Mutating a minibinder against a putative restriction endonuclease domain

The target is a putative restriction endonuclease domain-containing protein from Methylomonas koyamae.

Target sequence: MIFESPISHRFHVEEWHRMGEANVFDPENHLELIDGEILDMGPISPNHAGHRMRLTRRFNLLPDLPAIVGINHPIQLSAFSEPHADLALLTPEIHDYTTCHPKAADVLLLIEVSDSTLRFDREQKRLLYATHLIPEYWIVNLIDNCLGIYRQPENGDYREQITLAKTDHINLVSLTEIQVRVADIL

Starting binder: GIKKGSKLLKFGAKKKEFIKKAKELAEKKDGPNSEALLRIAERLVILFRFIKSATEEKIDKLIEILIEDLGDEKDKIDKELLKKVFEEFIEEFN

Here is the predicted structure of the unmutated complex.
Amino acid sequence: MIFESPISHRFHVEEWHRMGEANVFDPENHLELIDGEILDMGPISPNHAGHRMRLTRRFNLLPDLPAIVGINHPIQLSAFSEPHADLALLTPEIHDYTTCHPKAADVLLLIEVSDSTLRFDREQKRLLYATHLIPEYWIVNLIDNCLGIYRQPENGDYREQITLAKTDHINLVSLTEIQVRVADIL
Amino acid sequence: GIKKGSKLLKFGAKKKEFIKKAKELAEKKDGPNSEALLRIAERLVILFRFIKSATEEKIDKLIEILIEDLGDEKDKIDKELLKKVFEEFIEEFN
């Protein structure tokens, strides 16, 4: 479940950034660094991409949202993990993260849209985010047509796990006055 | 996306040949850098899936990045020989 590589095979985030800056990777790859392993997440379907666009529009239209909305943005969780989230709500930062990527402590909410990657998002990324104390994680589950909610990270997992349907509403943990209708993002 | 196991098995067979060549080159001159050379070779094999179309210049930069973590031992690595062996490995798969 946890990705465990021998230390000699793991890639550090600093060399990962240097490889990206040097343009060494084939451009068609959709790469993420997780627990020192480079994973190709593959191309995304119109259904996935369209739901990401819906998330983008809905969250940016929320009035007086006291957060920065990051889209398909890297989150540097550790020296060995820098996944990309379909959407991230980030604490405000004066330079809009142009000088360094957001870290785990900067994250108020991470959302993944899942169709072909549902098992990975629900099993591997859930534990990764809980281990790094991400306060709230959502899975927009396109296979089962529901919203998975994970809160209260503790001991490498989330203590609170809720499944919501289109008819439900939910308030954010870190921004309790912000309410989202599930029908608006599902 | 879903990765197919049969592609990894074909890659694994050629990976074994590359690692053997790198090991033979490292063992020609006994010393602490033989383990370091093997580590870099194994990491290059892992990265191969993502750099198949990379130019010679990009491969040079990649090797320099991977060697940087060796600290003082990076000067004991024959970079040109490692690059040549890795370029032969890439050509065998292309």

All structures and binding outcomes here come from computer prediction, not from measurement.

1. What happens when the binder takes three mutations: glutamate 42 to glutamine, serine 53 to glutamate and isoleucine 65 to threonine? Glu42 rests on target His9, Ser53 hydrogen-bonds to target Asp26, and Ile65 covers target Glu15, Arg18 and Met19. The candidate scores far below the baseline, the best design so far, and has no reliable pose. Charge repulsion near Asp26 or lost hydrophobic cover could be responsible. The starting binder stays the baseline until a candidate outscores it.

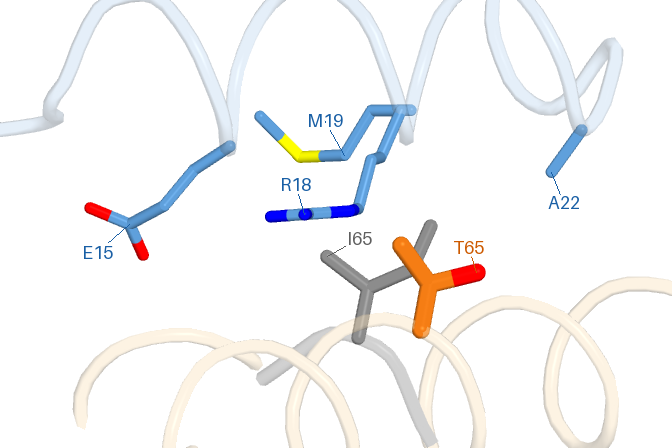
Isoleucine 65 to threonine beside target Glu15, Arg18 and Met19, with the old side chain gray, the new one orange and target residues blue. Only one of the repeated predictions is pictured each time, with dashes for its possible hydrogen bonds; only those that persist from model to model count as bonds in the text.

2. How do arginine 43 to lysine, isoleucine 65 to leucine and leucine 66 to isoleucine fare? Arg43 touches target Phe11, bonds to the Arg10 backbone and pairs with Glu15. Ile65 covers target Glu15, Arg18 and Met19, while Leu66 grazes Phe11 and Glu15. Predicted binding is reduced. Lys43 keeps the salt bridge but not the backbone bond, Leu65 leaves Glu15, and Ile66 makes no lasting contact. The pose shifts, suggesting that side-chain shape matters here.

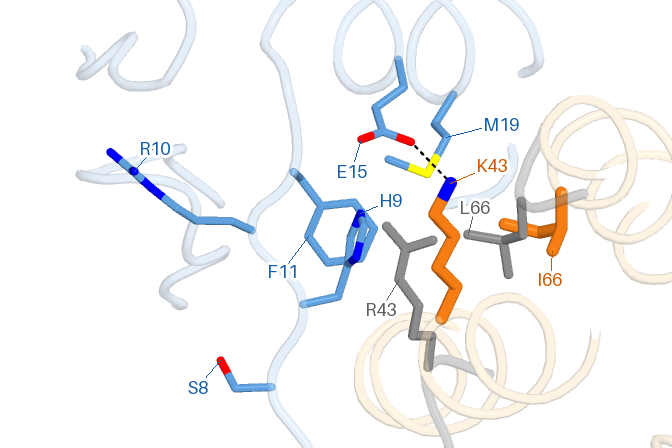
Arginine 43 to lysine and leucine 66 to isoleucine near target Arg10, Phe11 and Glu15.

3. What about glycine 1 to isoleucine, leucine 47 to phenylalanine and leucine 66 to valine? Gly1 has no stable contact, Leu47 sits against target Phe11, Met19 and Phe25, and Leu66 brushes Phe11 and Glu15. The set is computed to be unfavorable. Phe47 also reaches target Ile38, but Val66 loses touch, and binder residues 46, 50 and 51 give up contacts. The ring may crowd its neighbors.

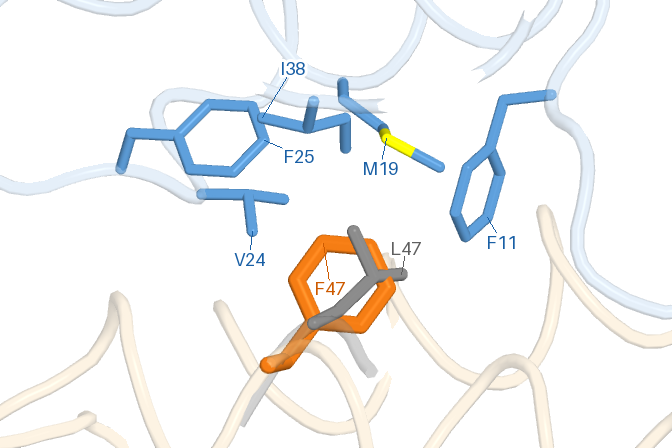
Leucine 47 to phenylalanine among target Phe11, Met19, Phe25 and Ile38.

4. What follows from arginine 49 to glutamate, glutamate 68 to valine and aspartate 69 to threonine? Arg49 skims target Asp26 and Ile38, Glu68 skims Arg18, and Asp69 lies near the like-charged Glu15. Predicted binding is essentially unchanged, so the baseline stays. Thr69 replaces the repulsion with a hydrogen bond, while Glu49 loses contact and binder Phe50 drops its backbone bond to target Asp26. Gains and losses may cancel.

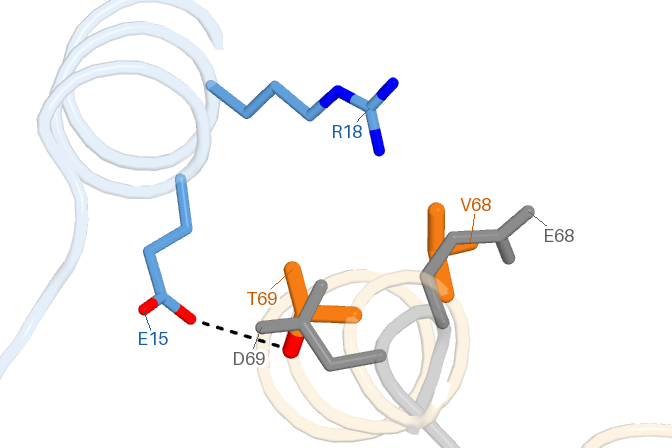
Aspartate 69 to threonine and glutamate 68 to valine beside target Glu15 and Arg18.

5. Where do phenylalanine 50 to leucine, isoleucine 51 to leucine and aspartate 69 to methionine lead? Phe50 lies on target Phe25, Leu31 and Ile38, with backbone bonds to Asp26 and Asn29. Ile51 touches target Val24 and Phe25, and Asp69 is near Glu15. The trio is predicted to be harmless, though no gain. Leu50 retains only Phe25 and Ile38, Leu51 keeps both partners, and Met69 meets target His12, Glu14 and Glu15. Preserved hydrophobic character probably explains the tolerance.

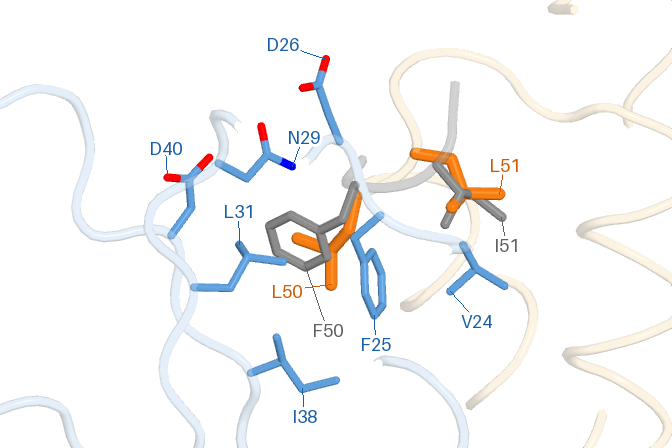
Phenylalanine 50 to leucine and isoleucine 51 to leucine near target Val24, Phe25, Leu31 and Ile38.

6. How does the binder respond to glycine 1 to asparagine, arginine 43 to valine and lysine 58 to alanine? Gly1 has no regular partner, Arg43 engages target Arg10, Phe11 and Glu15, and Lys58 touches Val24 and bonds to the Asn23 backbone. This candidate scores below the baseline. Val43 touches target His9 and Phe11, and Ala58 only Val24. The lost salt bridge and hydrogen bonds are plausible causes.

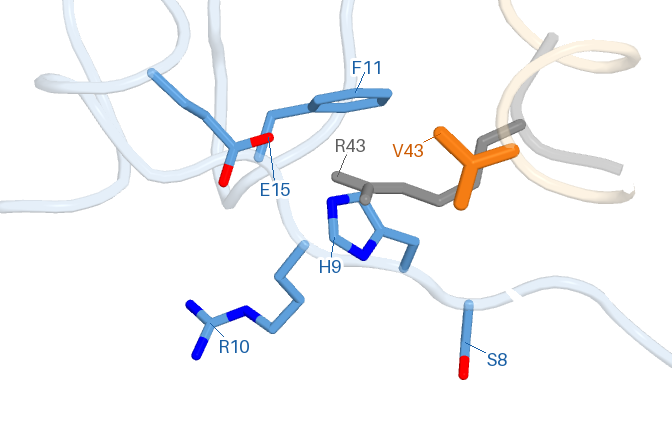
Arginine 43 to valine near target His9, Phe11 and Glu15.

7. What is the effect of glutamate 42 to glutamine, phenylalanine 50 to asparagine and aspartate 69 to threonine? Glu42 meets target His9, Phe50 covers Phe25, Leu31 and Ile38, and Asp69 sits by Glu15. Predicted binding is sharply reduced, with no dependable pose. Small, polar asparagine seems ill suited to that hydrophobic patch, although Gln42 also appeared in the first candidate and may contribute.

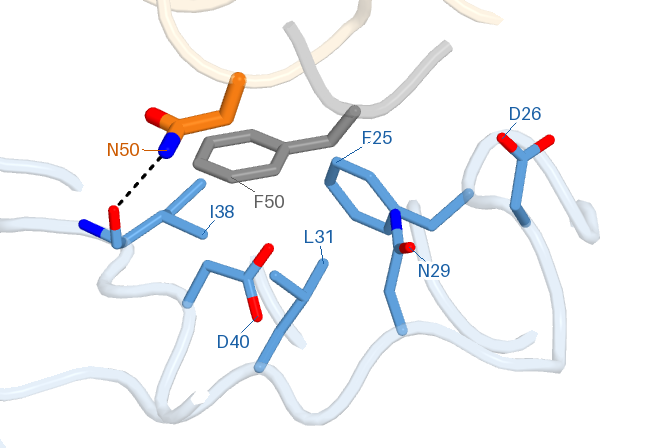
Phenylalanine 50 to asparagine beside target Phe25, Leu31 and Ile38.

8. What comes of lysine 3 to glutamate, glutamate 42 to histidine and isoleucine 46 to valine? Lys3 has no lasting contact, Glu42 leans on target His9, and Ile46 on His9 and Phe11. The candidate scores about level with the baseline and is not kept. His42 only grazes His9, but binder Arg43 now touches it. Val46 holds both partners, so a smaller branched side chain appears sufficient.

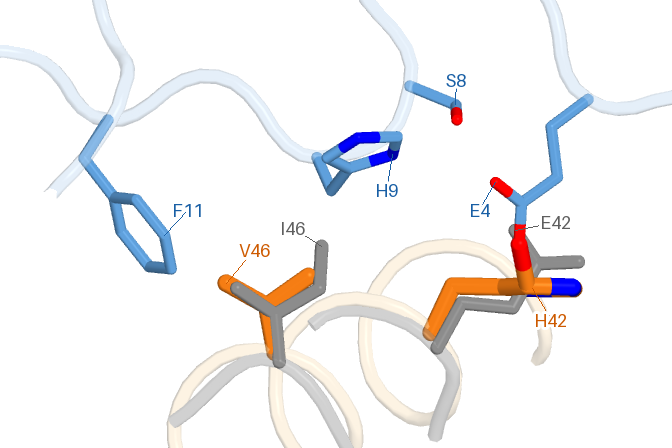
Isoleucine 46 to valine and glutamate 42 to histidine near target His9 and Phe11.

9. How about phenylalanine 50 to lysine, lysine 58 to arginine and isoleucine 65 to methionine? Phe50 occupies the target's Phe25 patch, Lys58 meets Asn23 and Val24, and Ile65 spans Glu15, Arg18 and Met19. The combination is computed to be strongly unfavorable, and its placement is uncertain. Burying a charge at position 50 is a likely cost, though the other mutations cannot be cleared.

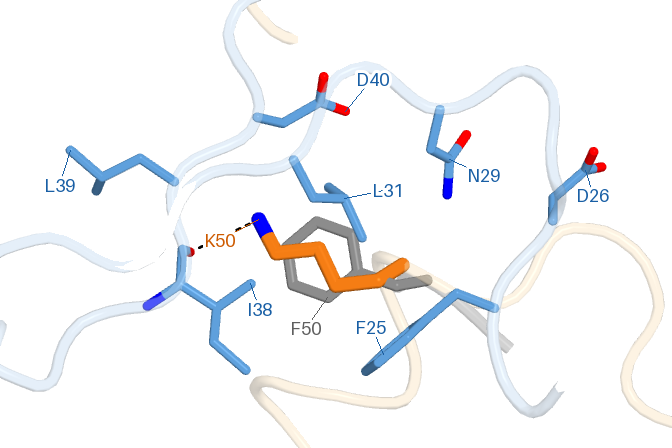
Phenylalanine 50 to lysine near target Phe25, Leu31, Ile38 and Asp40.

10. What results from arginine 43 to lysine, leucine 47 to valine and leucine 66 to methionine? Arg43 engages target Arg10, Phe11 and Glu15, Leu47 touches Phe11, Met19 and Phe25, and Leu66 brushes Phe11 and Glu15. Predicted binding is improved, and this becomes the baseline. Lys43 keeps arginine's interactions and adds target His9, Val47 retains all three partners, and Met66 settles on Phe11 and Met19. Since Lys43 also appeared in candidate 2, the gain may depend on repacking at 47 and 66.

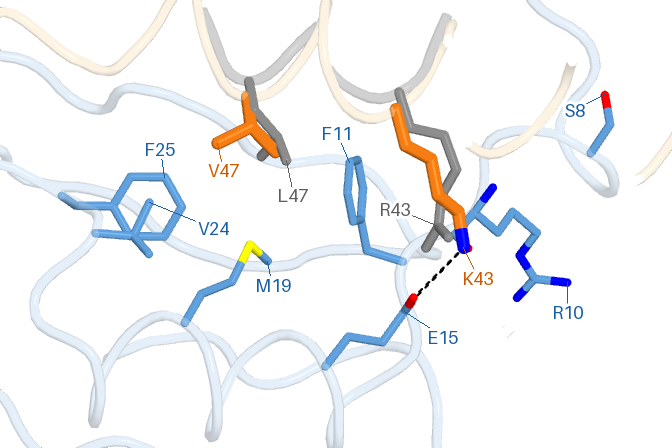
Arginine 43 to lysine and leucine 47 to valine near target Phe11, Glu15, Met19 and Phe25.

11. What do lysine 43 to methionine, lysine 52 to tyrosine and lysine 58 to phenylalanine do? In the new baseline, these lysines form salt bridges with target Glu15, Glu28 and Asp26, respectively. The mutations are predicted to be very harmful, and no trustworthy pose emerges. Removing the positive partners of these acidic residues probably costs too much.

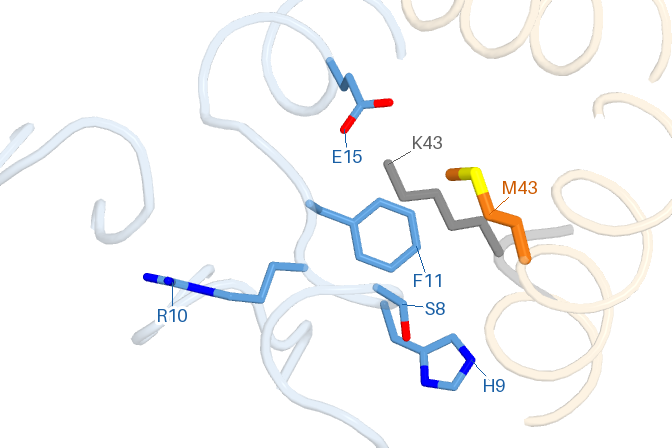
Lysine 43 to methionine, laid onto the earlier design's pose, near target Phe11 and Glu15.

12. How does a candidate with lysine 43 to glutamine, phenylalanine 50 to histidine and methionine 66 to leucine compare? Lys43 bonds to target Arg10 and Glu15, Phe50 touches Phe25, Leu31, Ile38 and Asp40, and Met66 meets Phe11 and Met19. It scores below the baseline. Gln43 loses both bonds, His50 loses Asp40, and Leu66 loses Met19. Weaker charge pairing and a more polar ring may both contribute.

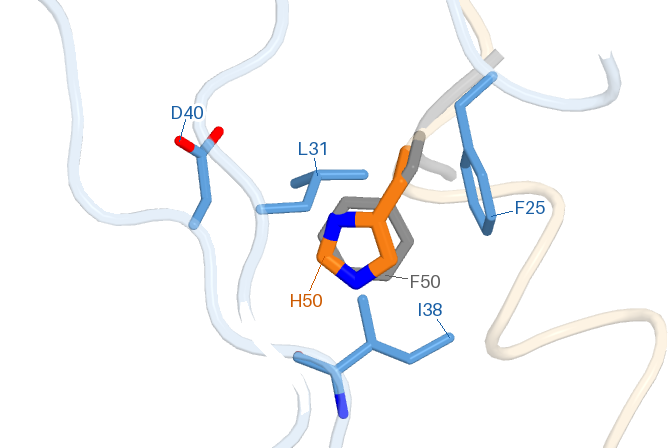
Phenylalanine 50 to histidine beside target Phe25, Leu31, Ile38 and Asp40.

13. What happens with isoleucine 46 to methionine, phenylalanine 50 to tyrosine and leucine 62 to lysine? Ile46 touches target His9 and Phe11, Phe50 fills the Phe25 patch, and Leu62 rests on Met19. Predicted binding is greatly reduced, leaving the pose unresolved. A hydroxyl and a charge in hydrophobic surroundings are both suspects.

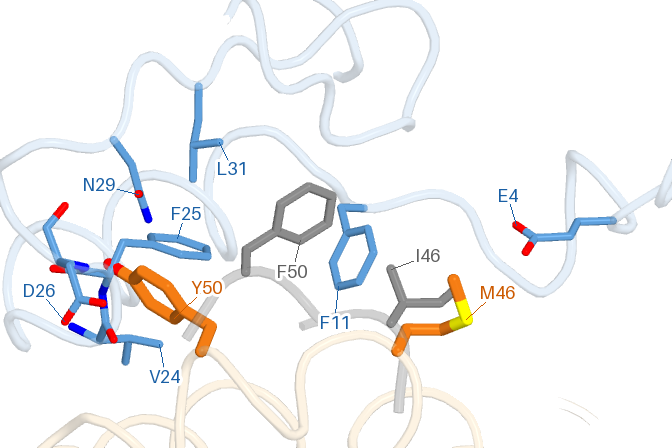
Phenylalanine 50 to tyrosine and isoleucine 46 to methionine, laid onto the earlier design's pose, near target Phe11, Phe25 and Leu31.

14. What about isoleucine 51 to asparagine, lysine 52 to arginine and leucine 62 to phenylalanine? Ile51 touches target Val24, Lys52 engages Asp26 and Glu28, and Leu62 meets Met19. The candidate scores far below the baseline. Asn51 bonds to the target backbone at Val24 and Asp26, and Phe62 adds Phe11 and Val24. However, Arg52 loses the Glu28 salt bridge and binder Val47 leaves Met19. Crowding is possible, but the contacts do not explain so large a drop.

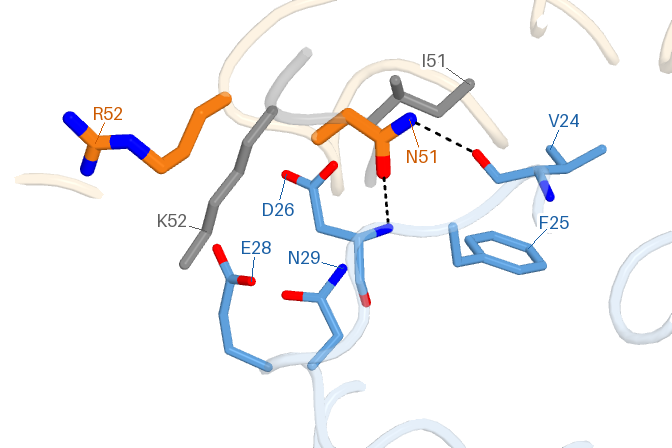
Isoleucine 51 to asparagine and lysine 52 to arginine near target Val24, Asp26 and Glu28.

15. Where do glutamate 42 to alanine, isoleucine 51 to threonine and lysine 61 to asparagine leave the design? Glu42 now hydrogen-bonds to target His9, Ile51 touches Val24, and Lys61 touches Ala22. Together they are predicted to be harmful. Ala42 loses His9, Asn61 keeps Ala22, and Thr51 adds a bond to the Val24 backbone. As with asparagine, a hydrogen bond at 51 may not repay lost hydrophobicity.

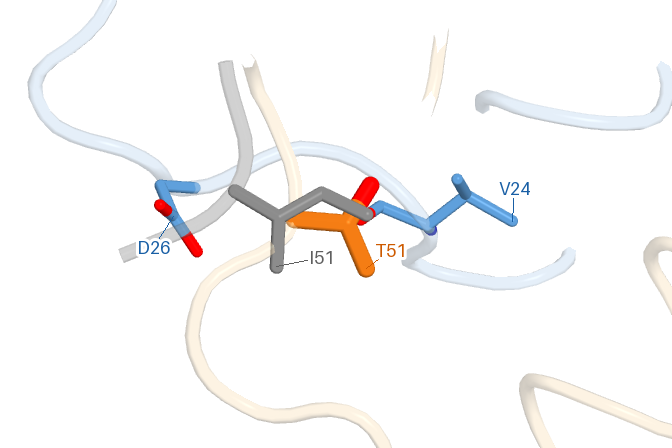
Isoleucine 51 to threonine beside target Val24 and Asp26.

16. How do lysine 3 to methionine, valine 47 to alanine and glutamate 68 to aspartate perform? Lys3 and Glu68 have no stable contacts, while Val47 touches target Phe11, Met19 and Phe25. The set is computed to be favorable and becomes the baseline. Met3 still has no partner, Ala47 keeps only Phe11, binder Ile51 regains Phe25, and Asp68 forms a salt bridge with target Arg18. That pairing, or extra room at 47, may account for the gain.

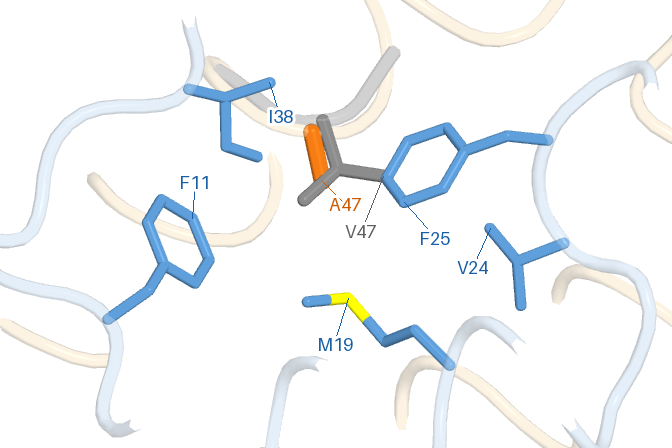
Valine 47 to alanine near target Phe11, Met19 and Phe25.

17. What follows from lysine 43 to phenylalanine, leucine 62 to valine and aspartate 68 to glutamate? Lys43 pairs with target Glu15, Leu62 touches Met19, and Asp68 pairs with Arg18. Predicted binding is severely reduced, with no credible pose. Phenylalanine cannot supply the salt bridge, and valine may fall short of Met19.

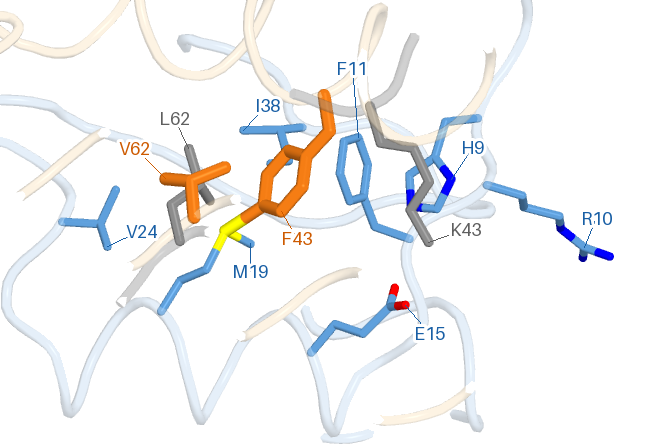
Lysine 43 to phenylalanine and leucine 62 to valine near target Phe11, Glu15 and Met19.

Candidate 16 is the best overall and scores above the starting binder. It carries Met3, Lys43, Ala47, Met66 and Asp68, and its interface is predicted with confidence.

Final binder: GIMKGSKLLKFGAKKKEFIKKAKELAEKKDGPNSEALLRIAEKLVIAFRFIKSATEEKIDKLIEIMIDDLGDEKDKIDKELLKKVFEEFIEEFN

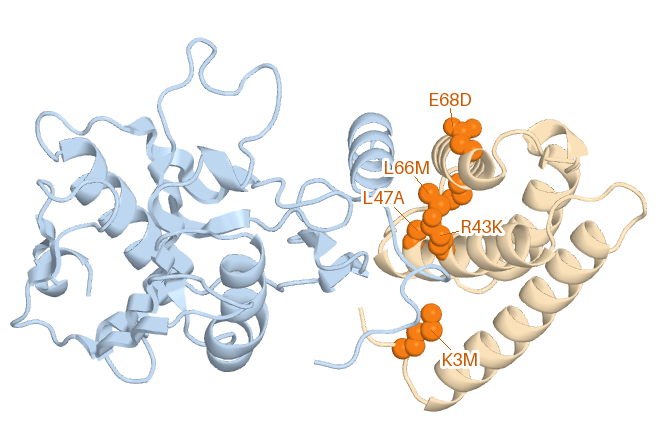
The final complex, with the target pale blue, the binder pale orange and side chains that differ from the start as orange spheres.

What does this target want from a binder? Because mutations came in groups, individual preferences remain inferences. The predictions favor hydrophobic cover of target Phe11, Met19, Val24, Phe25, Leu31 and Ile38. On the binder, that means isoleucine or valine at 46, a small side chain at 47, phenylalanine or leucine at 50, isoleucine or leucine at 51, Leu62, Ile65 and Met66.

Around this core, they favor a positive charge at binder position 43 for target Glu15, aspartate at 68 for target Arg18, and lysines at 52 and 58 along the target's Val24 to Asp26 loop. They disfavor candidates with polar side chains at 50 or 51, an aromatic ring at 47, an uncharged residue at 43 or a replacement for Leu62, even when new contacts appear.